Antibody Fv design against a PAAR domain-containing protein

A loop cysteine, accompanied by two histidines on other stretches of the chain, marked out this site on the PAAR domain-containing protein of Pluralibacter gergoviae. The binder was an antibody Fv of 233 residues. Every structure, contact and verdict on binding below came from computation, and none from an experiment.

Target sequence: MPAIICLGDVTTHGGEIVSVSSTMFIDGIQVALIGDIVSCPIHGSNKIIEGAISTQENGMAVVVENCLTECGSKVISLQHHALVEE

Starting design: VH: EVKLEESGGGLVQPGGSMKLSCATSGFDFDKYNMDWVRQSPEKGLEWVAEILNVKGVVATYYAESVKGRFTISRDDSKRRVYLQMNTLRAEDTGIYYCTGKNLDHEALLYWGQGTLVTVSA VL: DVVMTQTPLSLPVSLGNQASISCRSSQSLYRPLAPDQVHWYLQKPGQSPKLLIYKVSNRASGVPDRFSGSGSGTDFTLKISRVEAEDLGVYFCSQEYSNEPTFGSGTKLEIK

A model of the two together, with the target as the first chain:
């Protein structure tokens, strides 16, 4: 099962999910849905356009890892990846 | 001066394993996505794998043809990229380039000279 | 998978003349916020590829202004306004629109 994406997770363009609309939480962090907002340092504010069809809230799919945004970035879960210690 | 230098290529039998290494210098390695691209007469240029680091999270991506067999990794302290190749097939034969991609170009800006991998019985 | 089809595969041209290389994608590569994820590379004989044009129309550092790129959607073009001997090699287009980047098969530029 791919990782569920939440507020504050990042994108392959160095962006971040900054606004989410769901009422669902994982480990106290709000879950992202299709249409929720990413701030991209290259392409500006844009929306997540993919989600897991099998899991929805009010008809909007839950976003999982590697789902696309409008600018072509992929979302990455901070909670399911080992952090590189610097 | 930007340098990318691949090593570890050579002759290997089908089903074998090989690990490629890429030593880099002269650019801000931490800010670059690092990719492997291979080249053969039959298939031309083929993207193989990418590894990036975003806010301390490492993400990896693979071409479908190598998924499950190849593993890309990076060592930021040594400024090196690796490609572990397992279960090698004849179709994996080619010149393997280490490449660097930044956010400004969103394209493969830096290329090494390549290392030849030959998978032959 | 997005297929990038280059034409011609071989392009003989006289020095000083214009050369034009076409790259066509198997699907539209248009995104309103990022409409331009097509790049061009030149591989000179005995060398690795080098970035020539990025994001359809931007020249990489050190690339002469006789090189220009254009296009959108499915159709992309690289032009060389006055071919010089140093321009010999194989030109590749690429797309990074999709999850798996792909390259065209290459166009070999030859002096007639």

Binder residues carry the prefix H: for the heavy chain or L: for the light chain, and target residues have no prefix. Numbering runs sequentially along each chain and follows no antibody scheme. Each variant was made from, and compared with, the parent sequence, meaning the best design up to that point.

In the starting model, the cysteine, C71, lay against L:R31, L:L33 and L:A34 of CDR-L1. CDR-H3 met H13 and I42, while CDR-H2 ran across V10, T12, E16, I76, L78 and H81. The framework residue H:Y61 and L:N99 of CDR-L3 both leaned on K74.

Variant 1. H:G56->Y was predicted to diminish binding sharply. This CDR-H2 glycine had made no steady contact with the target, and with tyrosine there the complex could not be modelled confidently. Glycine allows backbone turns that other residues find costly, but the contacts did not reveal whether that mattered here. The starting design remained the parent sequence.

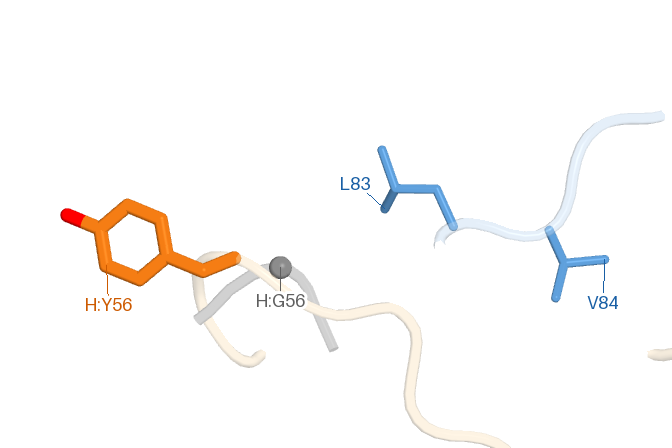
H:G56->Y near L83 and V84, with the old side chain in gray, the new one in orange and target residues in blue. In every panel, a dashed line is a polar contact in that particular model; a bond that most other predictions lack is treated as absent in the text.

Variant 2. Together, H:L103->Y and L:N99->H greatly diminished predicted binding and were dropped. H:L103 in CDR-H3 had rested on H13 and I42, and L:N99 on K74. No reliable pose emerged for the variant. A tyrosine may have been too large for the leucine's place, although the histidine could also have been responsible.

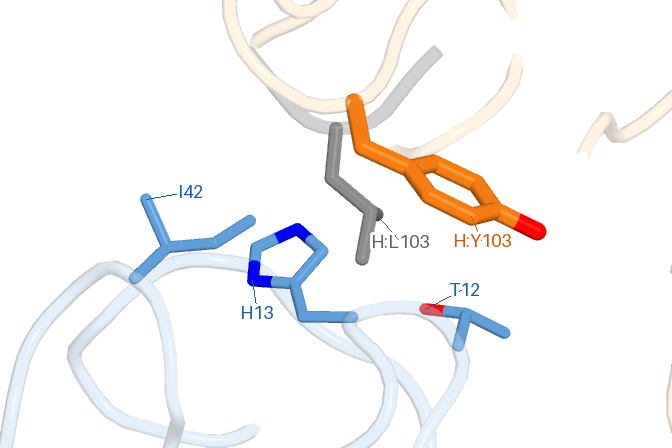
H:L103->Y beside T12, H13 and I42, with the variant laid onto the parent sequence's pose.

Variant 3. Pairing H:G56->Y with L:R31->T left predicted binding about level, and the parent sequence was kept. The arginine had lain along C71 and G72, whereas the shorter threonine only grazed them and E70. The Fv shifted, and H:Y56 formed a backbone-to-backbone hydrogen bond with V84. H:A59 reached H81, while H:Y61 gave up T12, K74 and its hydrogen bond to N66 in exchange for packing and a hydrogen bond at E65. Set against variant 1, the threonine apparently offset the tyrosine's cost, perhaps by permitting this other seating.

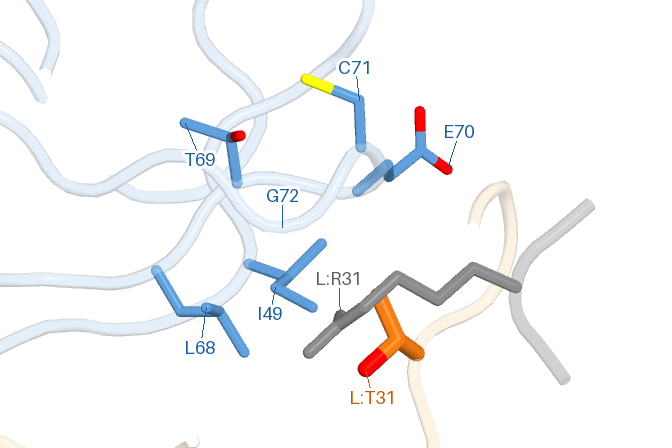
L:R31->T with I49 and the target stretch from L68 to G72.

Variant 4. H:N53->R made no appreciable difference to predicted binding. Neither the asparagine nor the arginine held a steady target contact from this CDR-H2 position, so the added positive charge seemingly found no partner. The change was not retained.

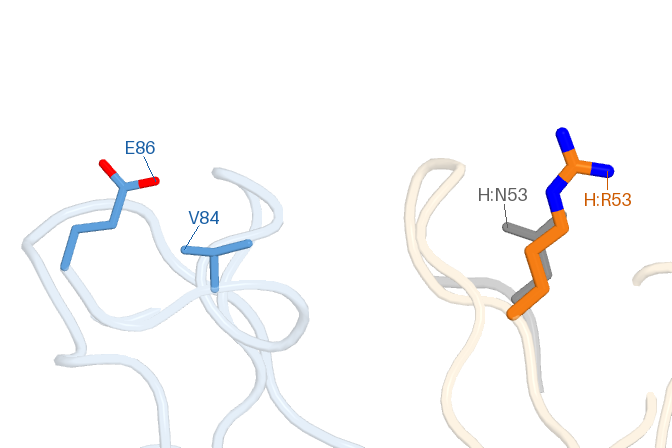
H:N53->R with V84 and E86 of the target.

Variant 5. With H:L52->K, binding was predicted to diminish severely. The CDR-H2 leucine had packed against T12, and the lysine version yielded no trustworthy pose. Covering a threonine suits a nonpolar side chain, and a lysine there probably had to shed water without finding an acid to compensate. The leucine stayed.

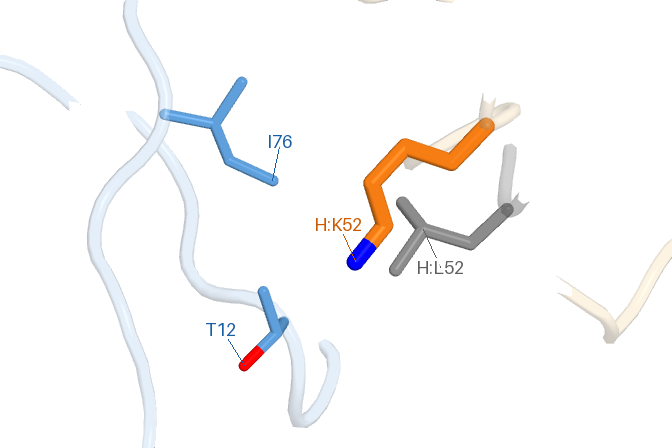
H:L52->K next to T12 and I76.

Variant 6. The combination of H:A59->E and H:E106->L was predicted to diminish binding by a wide margin and was set aside. H:A59 in CDR-H2 had touched I76, and H:E106 in CDR-H3 had touched I42. The variant's placement on the target was uncertain. A carboxylate would be a poor neighbour for I76, and leucine lacks the glutamate's ability to hydrogen bond with the nearby histidines, but the two effects could not be separated.

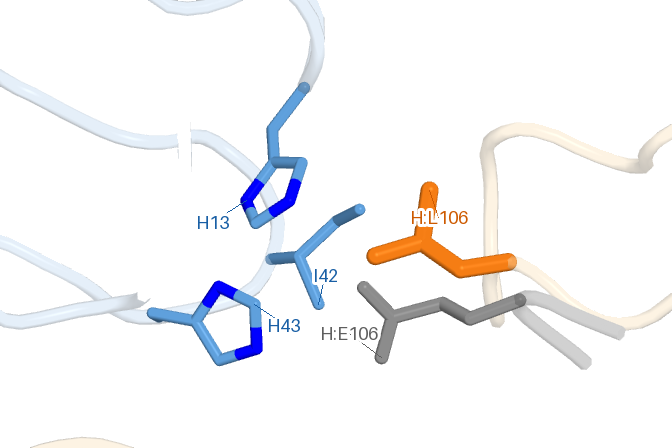
H:E106->L near H13, I42 and H43.

Variant 7. H:G56->R diminished predicted binding and was not kept. Where glycine had held no contact, arginine made a salt bridge with E16, a hydrogen bond to the G8 backbone and a backbone-to-backbone bond with V84. The pose moved, bringing H:V58 into a backbone bond with A82, H:Y61 onto H81 and H:E106 into a hydrogen bond with H13. However, H:V54 and H:K55 both left V10, and H:K55 lost E16. The arginine seemed to have taken over its neighbour's salt bridge at the expense of the packing on V10.

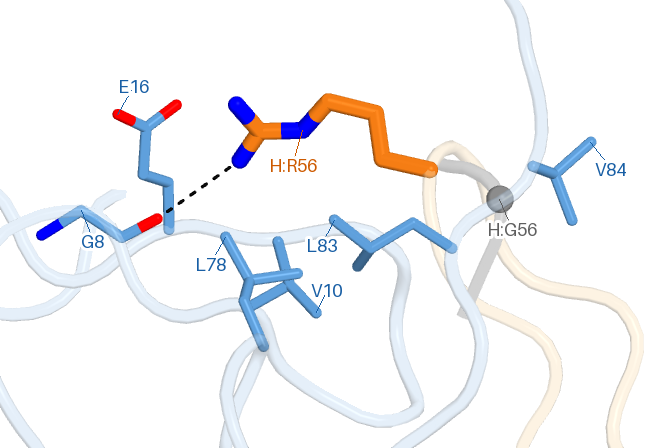
H:G56->R among G8, V10, E16, L78, L83 and V84.

Variant 8. H:N53->S, H:L103->T and L:R31->D, made together, were predicted to diminish binding heavily. H:N53 had been free of steady contacts, but H:L103 had covered H13 and I42, and L:R31 had covered C71 and G72. No dependable complex was obtained. Threonine offers less nonpolar surface than leucine, and aspartate would put a negative charge near E70; either might have contributed. All three changes were discarded.

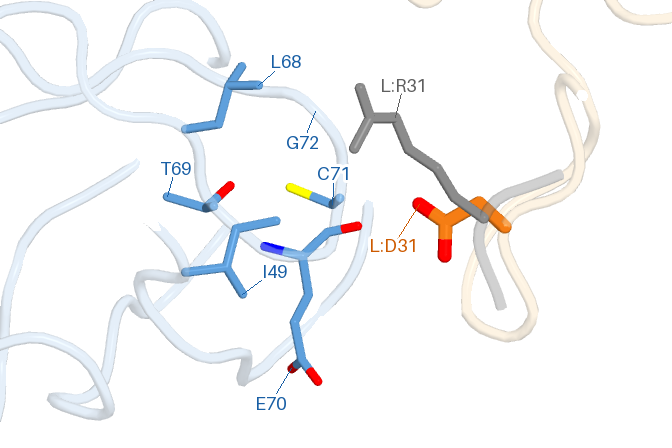
L:R31->D near I49 and L68 to G72, with the variant superimposed on the parent sequence's pose.

Variant 9. Introducing H:N33->V, L:L33->F and L:N99->S left predicted binding essentially unchanged. In CDR-H1, the faint touch of H:N33 on T12 disappeared with valine. L:F33 kept the leucine's contact with N46 but exchanged C71 for E70, and L:S99 merely brushed K74. These positions appeared to tolerate some variation, though small gains and losses might have cancelled. The parent sequence stood.

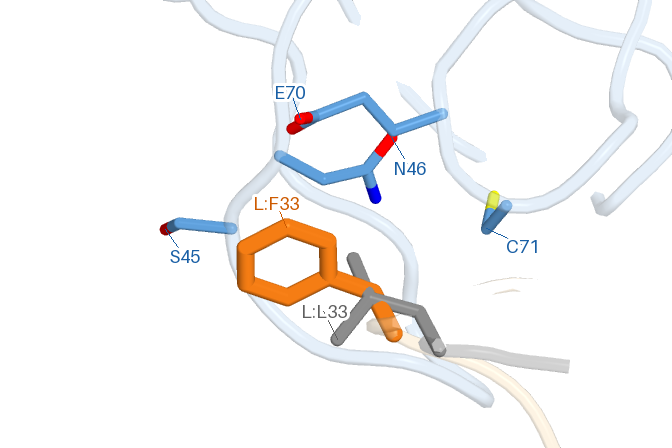
L:L33->F beside S45, N46, E70 and C71.

Variant 10. For H:V54->L, H:K55->L and H:L103->I, the prediction was greatly diminished binding. H:V54 and H:K55 had shared V10, the lysine had also paired with E16, and H:L103 had sat on H13 and I42. The variant had no convincing pose and was abandoned. Leucine cannot form the salt bridge, which offered one plausible cause, but the other two changes also altered the shape of packed side chains.

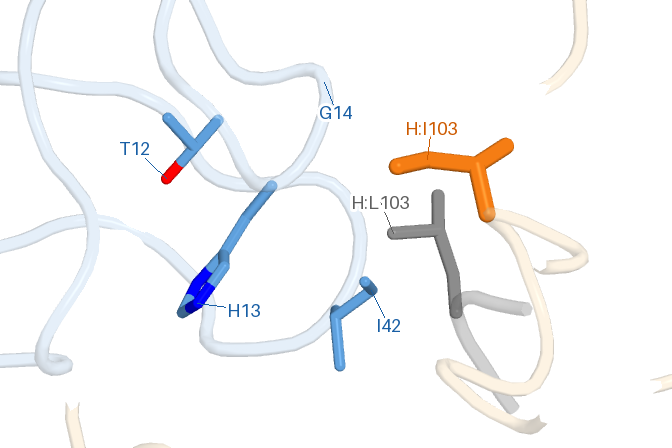
H:L103->I with T12, H13, G14 and I42.

Variant 11. H:K55->R, L:L33->V and L:P35->N were jointly predicted to boost binding. Arginine preserved both of the lysine's roles, packing on V10 and pairing with E16. The smaller L:V33 held on to N46 and C71 and also met E70. Position L:35 in CDR-L1 had no steady contact before or after. A broader charged group at E16, a closer fit near C71 or a loop freed of a proline could each have helped. All three changes entered the new parent sequence.

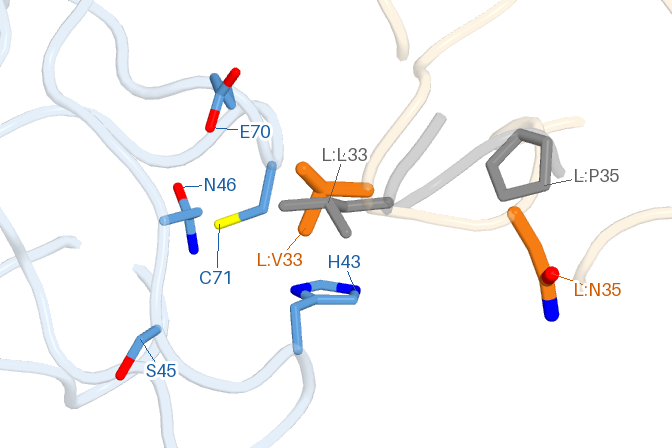
L:L33->V and L:P35->N near H43, S45, N46, E70 and C71.

Variant 12. L:N99->K boosted predicted binding and was carried forward. In the parent sequence, the asparagine only skimmed L68 and K74. Lysine reached E50 to form a salt bridge, donated a hydrogen bond to the N66 backbone and packed along N66 and L68. Elsewhere, H:Y61 lost its hold on N66, and L:R31 gained a hydrogen bond to the T69 backbone. Length and charge likely worked together, with the hydrocarbon stem lying on L68 and the amine finding polar partners beyond an asparagine's reach.

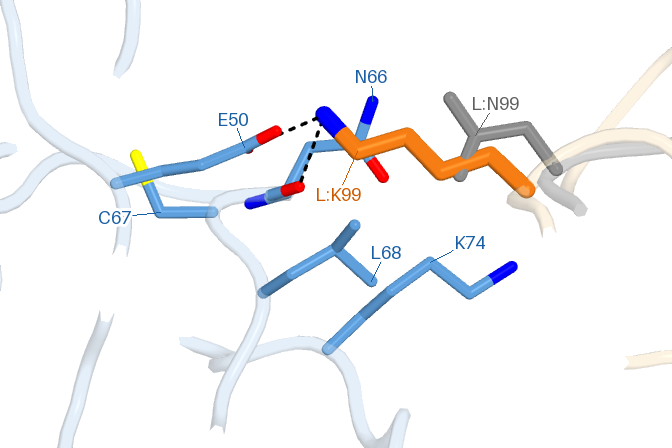
L:N99->K with E50, N66, C67, L68 and K74.

Variant 13. Combining H:R55->G with H:V57->L was predicted to diminish binding markedly. Glycine gave up both the packing on V10 and the salt bridge to E16. H:V57 had rested on L78, whereas leucine made only glancing contact with V10 and L83. The Fv shifted, and L:R31 lost its bond to T69. CDR-H2 thus lost two footholds at once, which probably explained the result, and neither change was kept.

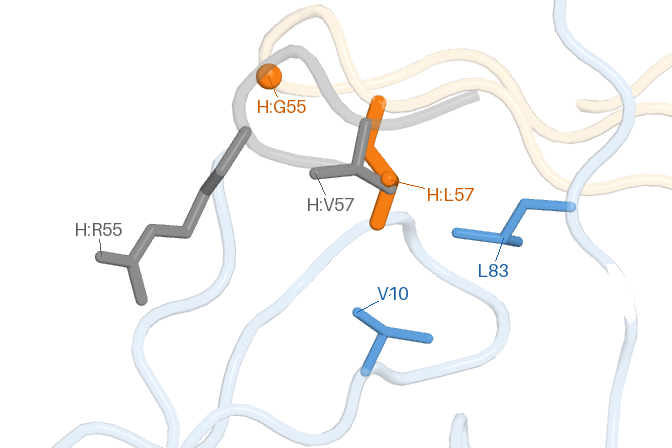
H:V57->L and H:R55->G near V10 and L83, with the parent sequence laid onto the new pose.

Variant 14. After H:E106->P and L:R31->Q, predicted binding was much diminished. In the parent sequence, H:E106 packed on I42 and hydrogen bonded to H43, while L:R31 bonded to the backbone of T69 and E70 and lay over C71 and G72. The variant could not be placed with confidence. Proline would remove the bond to H43 and constrain CDR-H3, and glutamine has less reach and fewer donors than arginine. Their separate shares were unknown, and both were rejected.

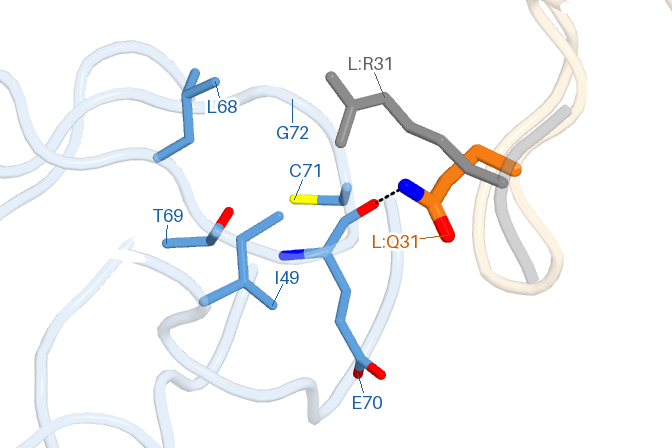
L:R31->Q alongside I49 and L68 to G72.

Variant 15. H:N53->K with H:G56->Y was predicted to boost binding, and both were adopted. The lysine, like the asparagine, made no steady contact. The tyrosine laid its side chain against L78, which glycine could not do. L:P32 also came onto E70, while L:R31 lost its bond to T69. An aromatic ring suits a leucine surface, yet the same change had been very costly alone in variant 1. Its value therefore seemed to depend on the lysine or on the changes inherited from variants 11 and 12.

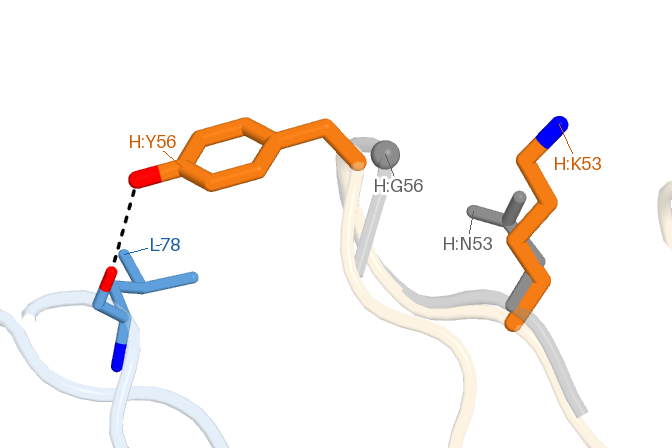
H:G56->Y and H:N53->K, drawn with L78 of the target.

Variant 15 was the best design overall, with a confidently modelled interface and predicted binding far above that of the start. It carried H:N53->K, H:K55->R, H:G56->Y, L:L33->V, L:P35->N and L:N99->K.

Final design: VH: EVKLEESGGGLVQPGGSMKLSCATSGFDFDKYNMDWVRQSPEKGLEWVAEILKVRYVVATYYAESVKGRFTISRDDSKRRVYLQMNTLRAEDTGIYYCTGKNLDHEALLYWGQGTLVTVSA VL: DVVMTQTPLSLPVSLGNQASISCRSSQSLYRPVANDQVHWYLQKPGQSPKLLIYKVSNRASGVPDRFSGSGSGTDFTLKISRVEAEDLGVYFCSQEYSKEPTFGSGTKLEIK

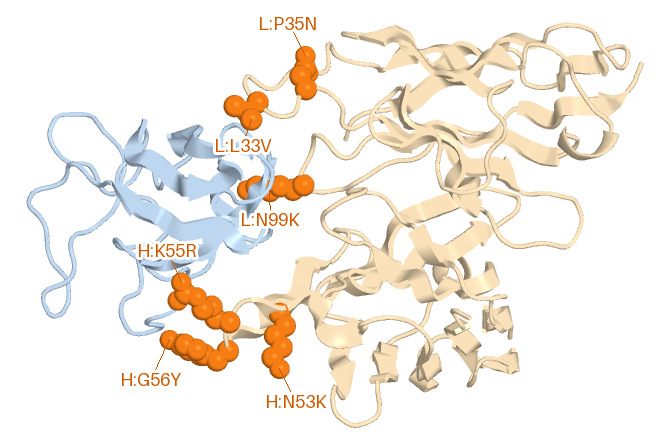
The whole final complex, with the target in pale blue, the binder in pale orange and side chains that differ from the start as orange spheres.

For this target, the predictions favored long, positively charged side chains facing two glutamates: arginine at H:55 for E16 and lysine at L:99 for E50, their stems covering V10 and L68. They also favored nonpolar packing, with H:L52 and H:Y61 on T12, H:V54 on V10, H:V57 on I76 and L78, and H:L103 on H13 and I42. Tyrosine at H:56 suited L78, but was part of a gain only in the final sequence context. Around C71, the preferred design used the small L:V33 and L:A34 alongside L:R31, with H:E106 hydrogen bonding to H43.

The predictions argued against lysine at H:52 and against an arginine at H:56 competing for E16. Every variant that removed the charge at H:55 or replaced H:L103 or H:E106 also fared poorly, although always in company with other changes. Throughout, the models favored new contacts that left the existing grip on V10 and E16 in place.